The binder, a nanobody, covered a face of a DUF4412 domain-containing protein from Maricaulaceae where strands met loops and short helical stretches. Methionines and phenylalanines made much of this surface oily, with aspartates and serines scattered among them. All structures and outcomes described here came from computational prediction, and none was tested in the laboratory.

Target sequence: MIQTSLIAAIIATGANAVGWGAEPLTPQADFRMITQIQDQSSGMTMEAELRHSNGRFRMETQFQGQDAVVLIDPASTTVTILMSMSGMRLAMDVAADDSGFDIPVADDRLGEPVGTDIVAGEPCTLYRFETEDASGGEALGCLTDDYIVLRVSVPDEGAVFEAREFERAEQEDRWFVVPQGYQRMSMGAMGAFPR

Starting nanobody sequence: QVQLQESGGGLVQAGGSLRLSCAASERLPRSTVWGWFRQAPGREREFLAQIFAGGLFMYYAESVKDRTTISRDNAKNTVYLEMNNLNADDTGIYFCAARPGRGGFGIGRYDYWGQGTQVTVSS

The two are predicted to dock like this:
């Protein structure tokens, strides 16, 4: 059986696996970071701005020329994706499992620390986690004492998530809500969008 | 065991188009990320395209992005690859792959791979 890992807990608002009981370790401070995300299988590298307040996350990124904002609220089984297409501003509610975006969040199954490091000028503690993939791999997470994930590394792939800039600072509520001027739609109402 | 099967390969004329499909033997989770890869003789397998959970976002290798489209049909448990304006460098074995059980931009490897289908581009 593959044990739940830090990577498997990346979506803090995703549907919990029924019956296995892991609780997310929600970051305990407001923060903003610039992070780099890498996928070795595709060679994709993207940069994102991540904001957090009270369990709510906002991820803003540009994805092959397309801007996207993801709003994640732990009280919801959906996430909201903000996009601009052909001059229209769209807010799309999708099931968390179908959102296409992951935010690293640890869960309460942290094992013993295996070291320390400094990432983006911030001290953090290294923890070893098992991944959910079929290979049974492991990851290393570097977490602050208040449960902010600053780096995730996978053997043979290196850092797949890494903070490049990090600041604990108050994040206003306006960052985590759909702005005025966005047209709301649900996942079930979507048709194919041009690339 | 989940098995992936590609179809649509074969001989294609230079300047022509390729349309591949890949079906899984069982329905995979909606969170599945699908990808297409290819391997030319004597070369390492290369990434072509990836479609993320929900089908809202796709990522393409720079070398082919202007002429390649990935799409998915969840009702048919199938992923598709369309590539236009083929040339001799497009000759190779094309593989589909899947990362089931992970949401979004997931970290890690593709868990399931098809057997591959030969595509040969002739002048």
């Amino acid at each position: 059986m593959i044990q739940t890992s830090l990577i498997a807990a990346i979506i803090a608002t995703g549907a919990n696996a029924v019956g296995w009981g892991a609780e997310p370790l929600t970051p305990q401070a407001d923060f903003r970071m610039i992070t780099q995300i890498q996928d070795q299988s595709s060679g994709m590298t993207m940069e994102a701005e991540l904001r957090h307040s009270n369990g709510r996350f906002r991820m803003e990124t540009q994805f092959q020329g397309q801007d996207a904002v993801v709003l994640i609220d732990p009280a919801s089984t959906t996430v909201t994706i903000l996009m601009s297409m052909s001059g229209m501003r769209l807010a799309m509610d999708v099931a968390a499992d179908d959102s296409g975006f992951d935010i690293p969040v640890a869960d309460d199954r942290l094992g013993e620390p295996v070291g320390t490091d400094i990432v983006a000028g911030e001290p953090c503690t290294l923890y070893r986690f098992e991944t959910e993939d079929a290979s049974g791999g492991e990851a290393l997470g570097c977490l602050t004492d208040d449960y902010i994930v600053l780096r995730v590394s996978v053997p043979d792939e290196g850092a797949v998530f890494e903070a490049r800039e990090f600041e604990r600072a108050e994040q206003e509520d306006r960052w985590f809500v759909v702005p005025q001027g966005y047209q709301r739609m649900s996942m079930g109402a979507m048709g194919a969008f041009p690339r | 065991q989940v098995q992936l099967q590609e179809s649509g390969g074969g001989l294609v004329q230079a300047g022509g188009s390729l349309r591949l499909s890949c079906a899984a033997s069982e329905r995979l989770p909606r969170s599945t990320v699908w990808g297409w890869f290819r391997q030319a003789p004597g070369r390492e397998r290369e990434f072509l395209a990836q479609i993320f959970a929900g089908g809202l976002f796709m990522y393409y290798a720079e070398s082919v992005k202007d002429r390649t489209t990935i799409s998915r049909d969840n009702a048919k448990n199938t992923v598709y690859l369309e590539m236009n304006n083929l040339n001799a460098d497009d000759t190779g074995i094309y593989f589909c792959a899947a990362r089931p059980g992970r949401g979004g931009f997931g970290i890690g490897r593709y868990d399931y791979w098809g057997q591959g289908t030969q595509v040969t581009v002739s002048s």

Residues are numbered sequentially along each chain, without an antibody numbering scheme. In the starting model, the binder's CDR2 laid Phe52, Phe57 and Tyr59 around the target's Phe63, while CDR3 reached the target's Met46, Phe101 and Val160. Each candidate carried mutations in the binder and was compared with the parent, the best design up to that point.

The first candidate combined phenylalanine 57 to serine, tyrosine 59 to isoleucine and glycine 106 to arginine, and ranked far lower. In the parent, Phe57 had rested against the target's Phe63, Ala68, Ile81 and Phe101, and Tyr59 against its Ser42, Met44, Phe63 and Gln64. Gly106 in CDR3 had only grazed the target's Asp39. No reliable binding arrangement emerged. Removing both rings plausibly stripped much of the hydrophobic contact, though the arginine may also have mattered.

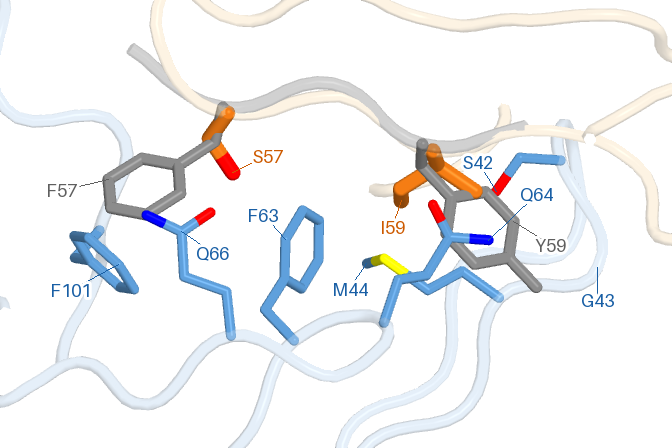
Tyrosine 59 to isoleucine and phenylalanine 57 to serine, overlaid on the parent's pose, with old side chains gray, new ones orange and target residues, including Met44, Phe63 and Phe101, blue. These views use one predicted model apiece and draw its polar contacts as dashes; only those that persist from model to model count as bonds in the text.

Changing arginine 102 to phenylalanine, phenylalanine 105 to proline and tyrosine 110 to tryptophan, all in CDR3, was strongly disfavored by the calculation. Phe105 had packed against the target's Met46 and Phe101, and Tyr110 against its Ser41, while Arg102 had scarcely met its Glu132. The model could not place this candidate with confidence. Proline both removes the aromatic ring and restricts the backbone, making it a reasonable but unproven suspect.

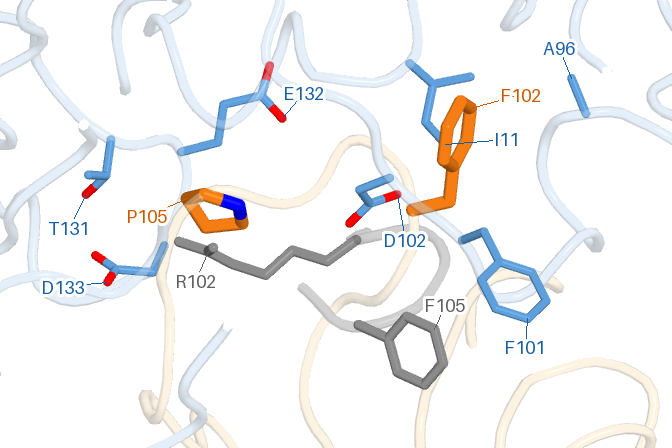
Phenylalanine 105 to proline and arginine 102 to phenylalanine, overlaid on the parent's pose near the target's Phe101, Asp102 and Glu132.

Phenylalanine 57 to tyrosine, made alone, was predicted to be severely damaging. It added only a hydroxyl, yet no dependable pose remained. Since the ring had sat among the target's Phe63, Ala68, Ile81 and Phe101, the likely explanation was a nonpolar pocket with neither room nor a hydrogen-bonding partner for that group.

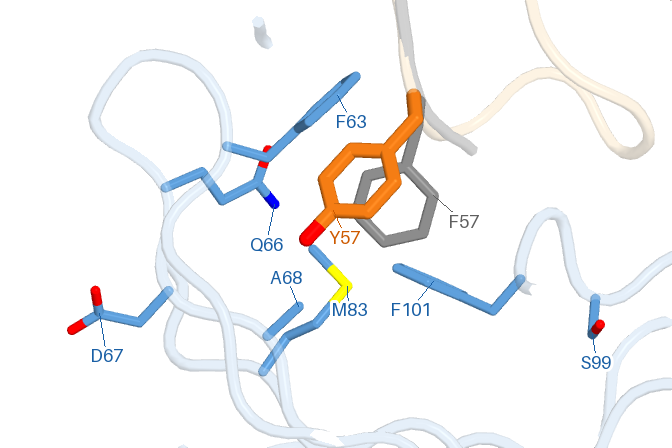
Phenylalanine 57 to tyrosine, overlaid on the parent's pose among the target's Phe63, Ala68 and Phe101.

A candidate with tyrosine 59 to threonine, glycine 106 to alanine and tyrosine 110 to valine ranked much lower. Its placement was uncertain, so only the old contacts offered clues. Short, branched side chains would struggle to replace the rings that had covered the target's Met44 and Phe63 in one place and its Ser41 in another. The alanine's share could not be separated.

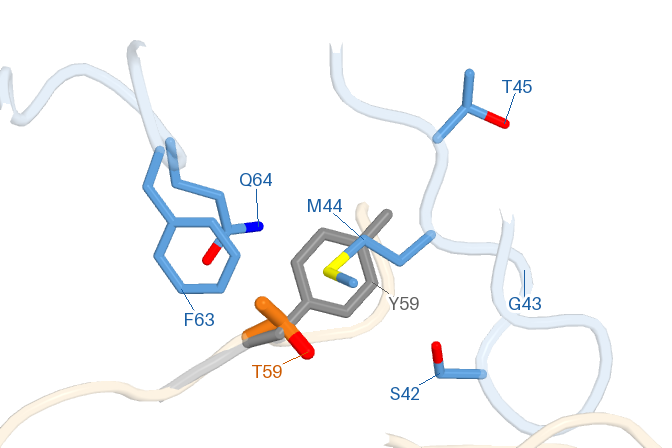
Tyrosine 59 to threonine, overlaid on the parent's pose beside the target's Ser42, Met44 and Phe63.

Tyrosine 59 to serine by itself was predicted to destabilize the complex greatly, and gave no trustworthy pose. Serine kept a hydroxyl but could not span the target's Ser42, Met44, Phe63 and Gln64, suggesting that the ring's reach and broad face were what counted.

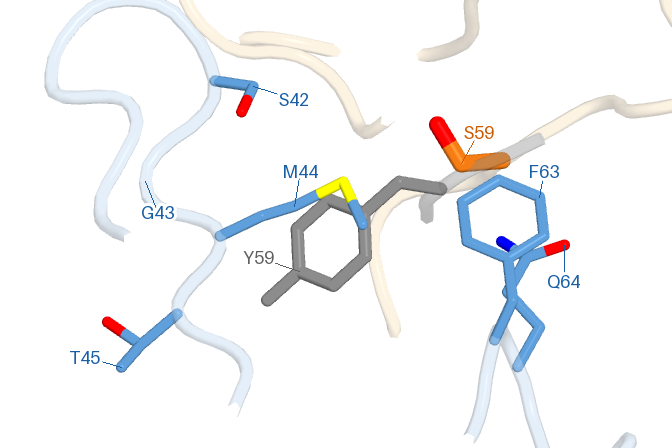
Tyrosine 59 to serine, with the target's Ser42, Met44, Phe63 and Gln64.

With glycine 104 to phenylalanine, arginine 109 to lysine and aspartate 111 to lysine, the next candidate was predicted to bind more tightly. Gly104 had merely brushed the target's loop from Gly100 to Asp102, whereas Phe104 packed against its Ile37, Asp102 and Phe161. Lys109 formed a salt bridge with the target's Asp156, where arginine had made only glancing contacts. Lys111 gave up the aspartate's hydrogen bond to the backbone of the target's Ala134. Filling unused hydrophobic space and adding positive charge near an acidic surface could both have helped. All three mutations were carried forward.

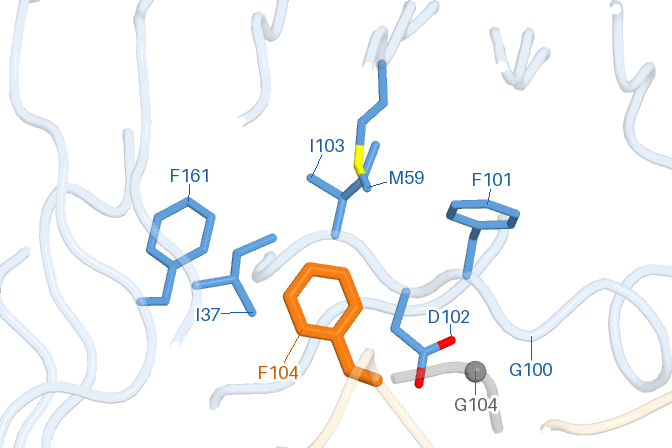
Glycine 104 to phenylalanine, with the target's Ile37, Asp102 and Phe161.

Glycine 54 to proline in CDR2 was favored by the calculation. The glycine had hardly reached the target, but proline nestled against its Val94 and Met187. Nearby, the binder's Leu56 gained contact with the target's Met83, and the backbone of the binder's Met58 hydrogen-bonded to the target's Gln66, although framework contacts with the target's Arg195 were lost. Proline probably supplied nonpolar surface while stiffening the loop. This candidate became the parent.

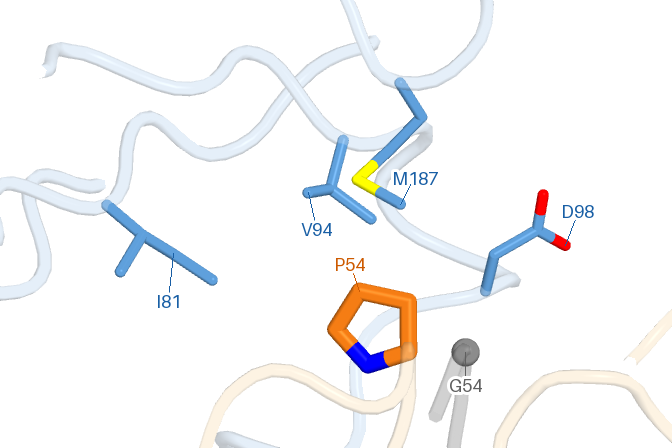
Glycine 54 to proline, with the target's Ile81, Val94 and Met187.

Arginine 30 to lysine, tyrosine 59 to isoleucine and tyrosine 110 to alanine together ranked lower. Lys30 in CDR1 still touched the target's Asp98 but lacked the arginine's salt bridge. Ile59 met the target's Met44, Met46 and Phe63 while leaving its Ser42 and Gln64, and Ala110 made no lasting contact. The binder shifted, and its Phe52 came away from the target's Met44 and Phe63. New CDR3 contacts evidently did not compensate.

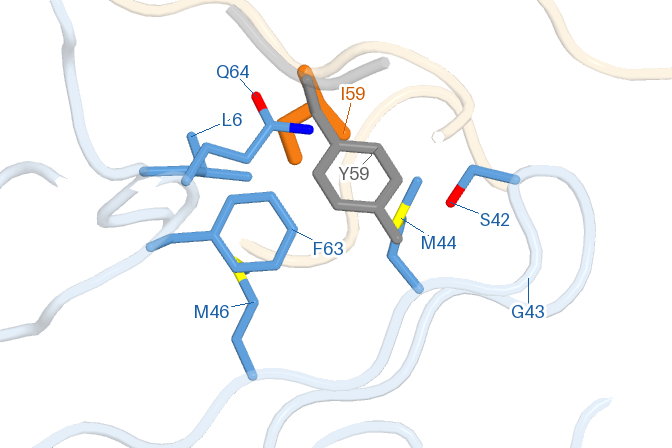
Tyrosine 59 to isoleucine, with the target's Met44, Met46 and Phe63.

The combination of arginine 99 to asparagine, arginine 102 to glycine and phenylalanine 105 to histidine was predicted to bind far more weakly. Both arginines had touched the target only lightly in this parent, but Phe105 had lain against its Ile37, Met46 and Phe101. The more polar histidine left that patch, and the binder's position changed. Lost hydrophobic packing was a plausible cause, as was removing positive charge beside an acidic target.

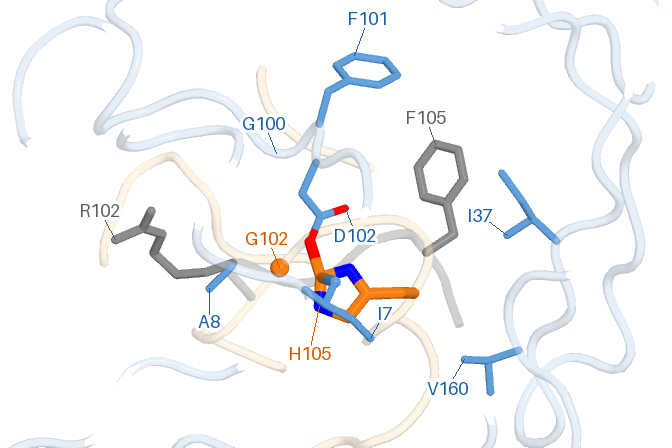
Phenylalanine 105 to histidine and arginine 102 to glycine, with the target's Ile37, Phe101 and Asp102.

Phenylalanine 52 to leucine, tyrosine 59 to tryptophan and glycine 103 to tyrosine were jointly predicted to be very damaging. Leu52 kept the target's Phe63 but lost its Met44. Trp59 spread over more of the target and hydrogen-bonded to the backbone of its Ser42, while Tyr103 made hydrogen bonds with its Asp102 and Glu132. Elsewhere, hydrogen bonds to the target's Asp39 and Gln66 disappeared. With so much apparently gained, the contacts did not explain the size of the drop.

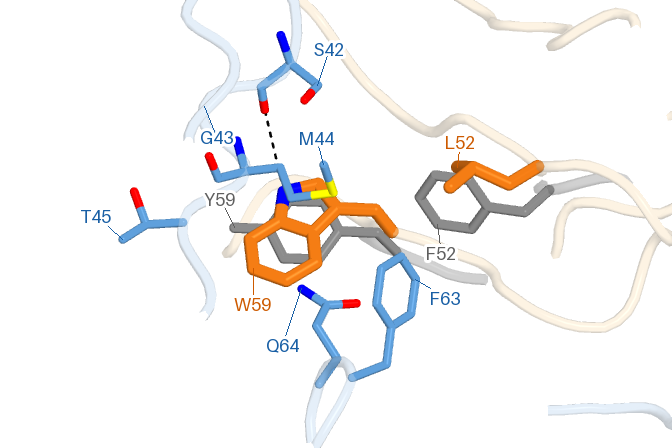
Tyrosine 59 to tryptophan and phenylalanine 52 to leucine, with the target's Ser42, Met44 and Phe63.

Isoleucine 107 to threonine was predicted to be tolerated, leaving the ranking about level. Threonine, also branched near the backbone, kept the contact with the target's Val160, suggesting that this CDR3 position could accept some polarity. The parent kept its isoleucine.

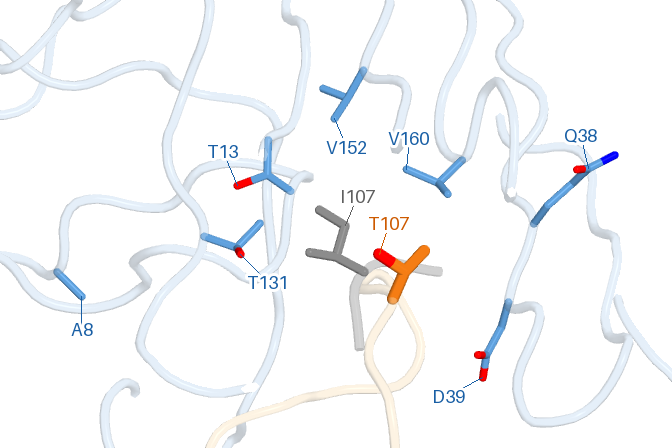
Isoleucine 107 to threonine, with the target's Gln38, Asp39 and Val160.

The calculation disfavored tyrosine 59 to glutamine. The new side chain reached the target's Met44 and Phe63 but let go of its Ser42 and Gln64. The binder's Phe52 also lost the target's Met44, and its Phe57 and Met58 lost the target's Gln66. This suggested that the tyrosine helped seat its CDR2 neighbors as well as making contacts of its own.

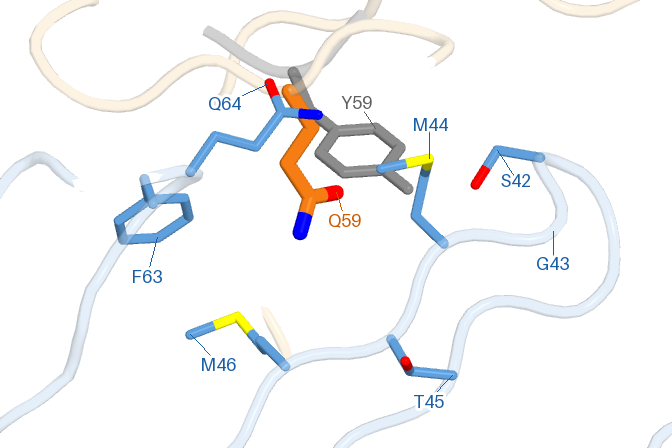
Tyrosine 59 to glutamine, with the target's Ser42, Met44, Phe63 and Gln64.

A candidate carrying serine 31 to arginine, leucine 56 to valine and tyrosine 110 to arginine was predicted to bind more weakly. Arg31, like the serine, only skimmed the target near its Asp97. The shorter Val56 kept the target's Met187 and met its Phe193, but lost its Ile81, Met83 and Met190. Arg110 traded packing on the target's Ser41 for a backbone hydrogen bond to its Asp133. Either loss of packing might have been responsible.

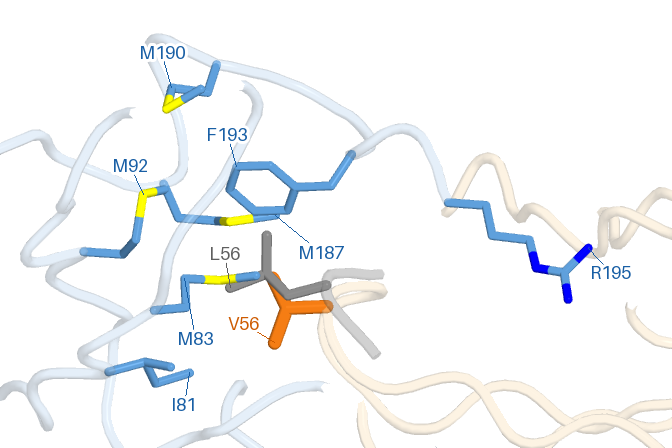
Leucine 56 to valine, with the target's Ile81, Met83, Met187 and Phe193.

Arginine 30 to leucine, alanine 53 to glycine and arginine 99 to lysine were together predicted to be advantageous. Leu30 stayed against the target's Asp98 without the salt bridge, and position 53 remained in only faint contact. Where Arg99 had barely reached the target's Asp39, Lys99 formed a salt bridge with it and a hydrogen bond to the target's Ser41. The backbone of the binder's Gly108 also engaged that aspartate, as the binder's Gln50 released it. This polar network offered a plausible explanation, though no mutation was tested alone. All three entered the new parent.

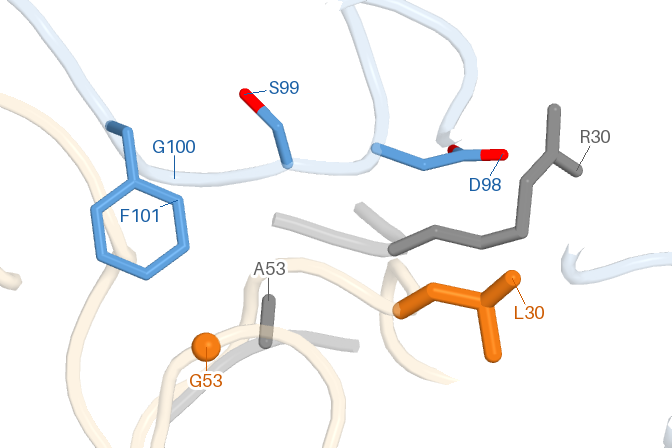
Alanine 53 to glycine and arginine 30 to leucine, with the target's Asp98, Ser99 and Phe101.

Phenylalanine 104 to leucine ranked about the same as the parent. The ring had contacted the target's Ile7, Ile37, Asp102, Ile103 and Pro104, while leucine settled against its Pro104 and Phe161. A bulky nonpolar side chain thus seemed sufficient, aromatic or not. Phenylalanine was retained.

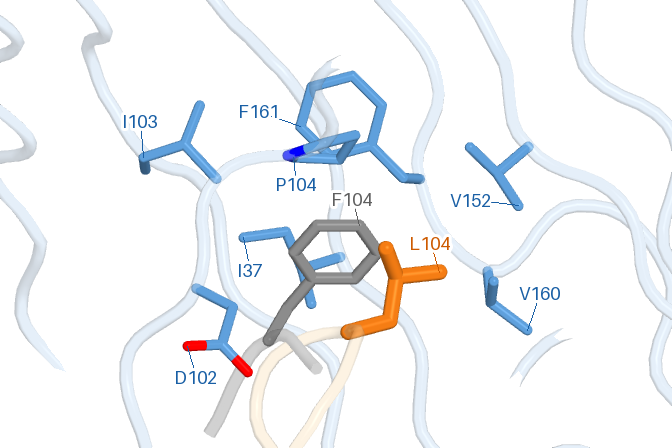
Phenylalanine 104 to leucine, with the target's Ile37, Pro104 and Phe161.

The best design overall differed from the start at Leu30, Gly53, Pro54, Lys99, Phe104, Lys109 and Lys111. It ranked far higher than the starting nanobody, and its interface was predicted with confidence.

Final nanobody sequence: QVQLQESGGGLVQAGGSLRLSCAASERLPLSTVWGWFRQAPGREREFLAQIFGPGLFMYYAESVKDRTTISRDNAKNTVYLEMNNLNADDTGIYFCAAKPGRGFFGIGKYKYWGQGTQVTVSS

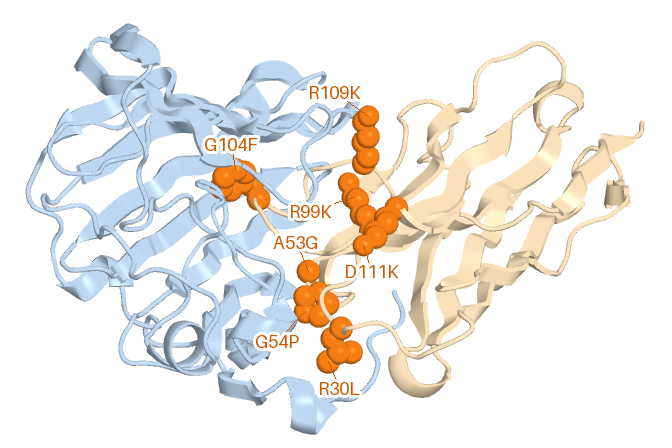
The whole final complex, with the target pale blue, the binder pale orange and side chains that differ from the start as orange spheres.

On this target, the predictions favored a hydrophobic center with polar contacts alongside it. The clearest preferences in the binder were phenylalanine at 57, in the pocket of the target's Phe63, Ala68, Ile81 and Phe101, tyrosine at 59, across the target's Ser42, Met44 and Gln64, and proline at 54. Evidence from combined mutations also supported keeping the binder's Phe52, Leu56, Phe105 and Tyr110, placing a large nonpolar side chain at 104, and using lysine at 99 opposite the target's Asp39. Binder position 107 accepted isoleucine or threonine, and the salt bridge from position 30 appeared dispensable. The calculations argued against adding a hydroxyl at 57, replacing Tyr59 with a smaller side chain, or giving up the established aromatic packing in exchange for more contacts elsewhere.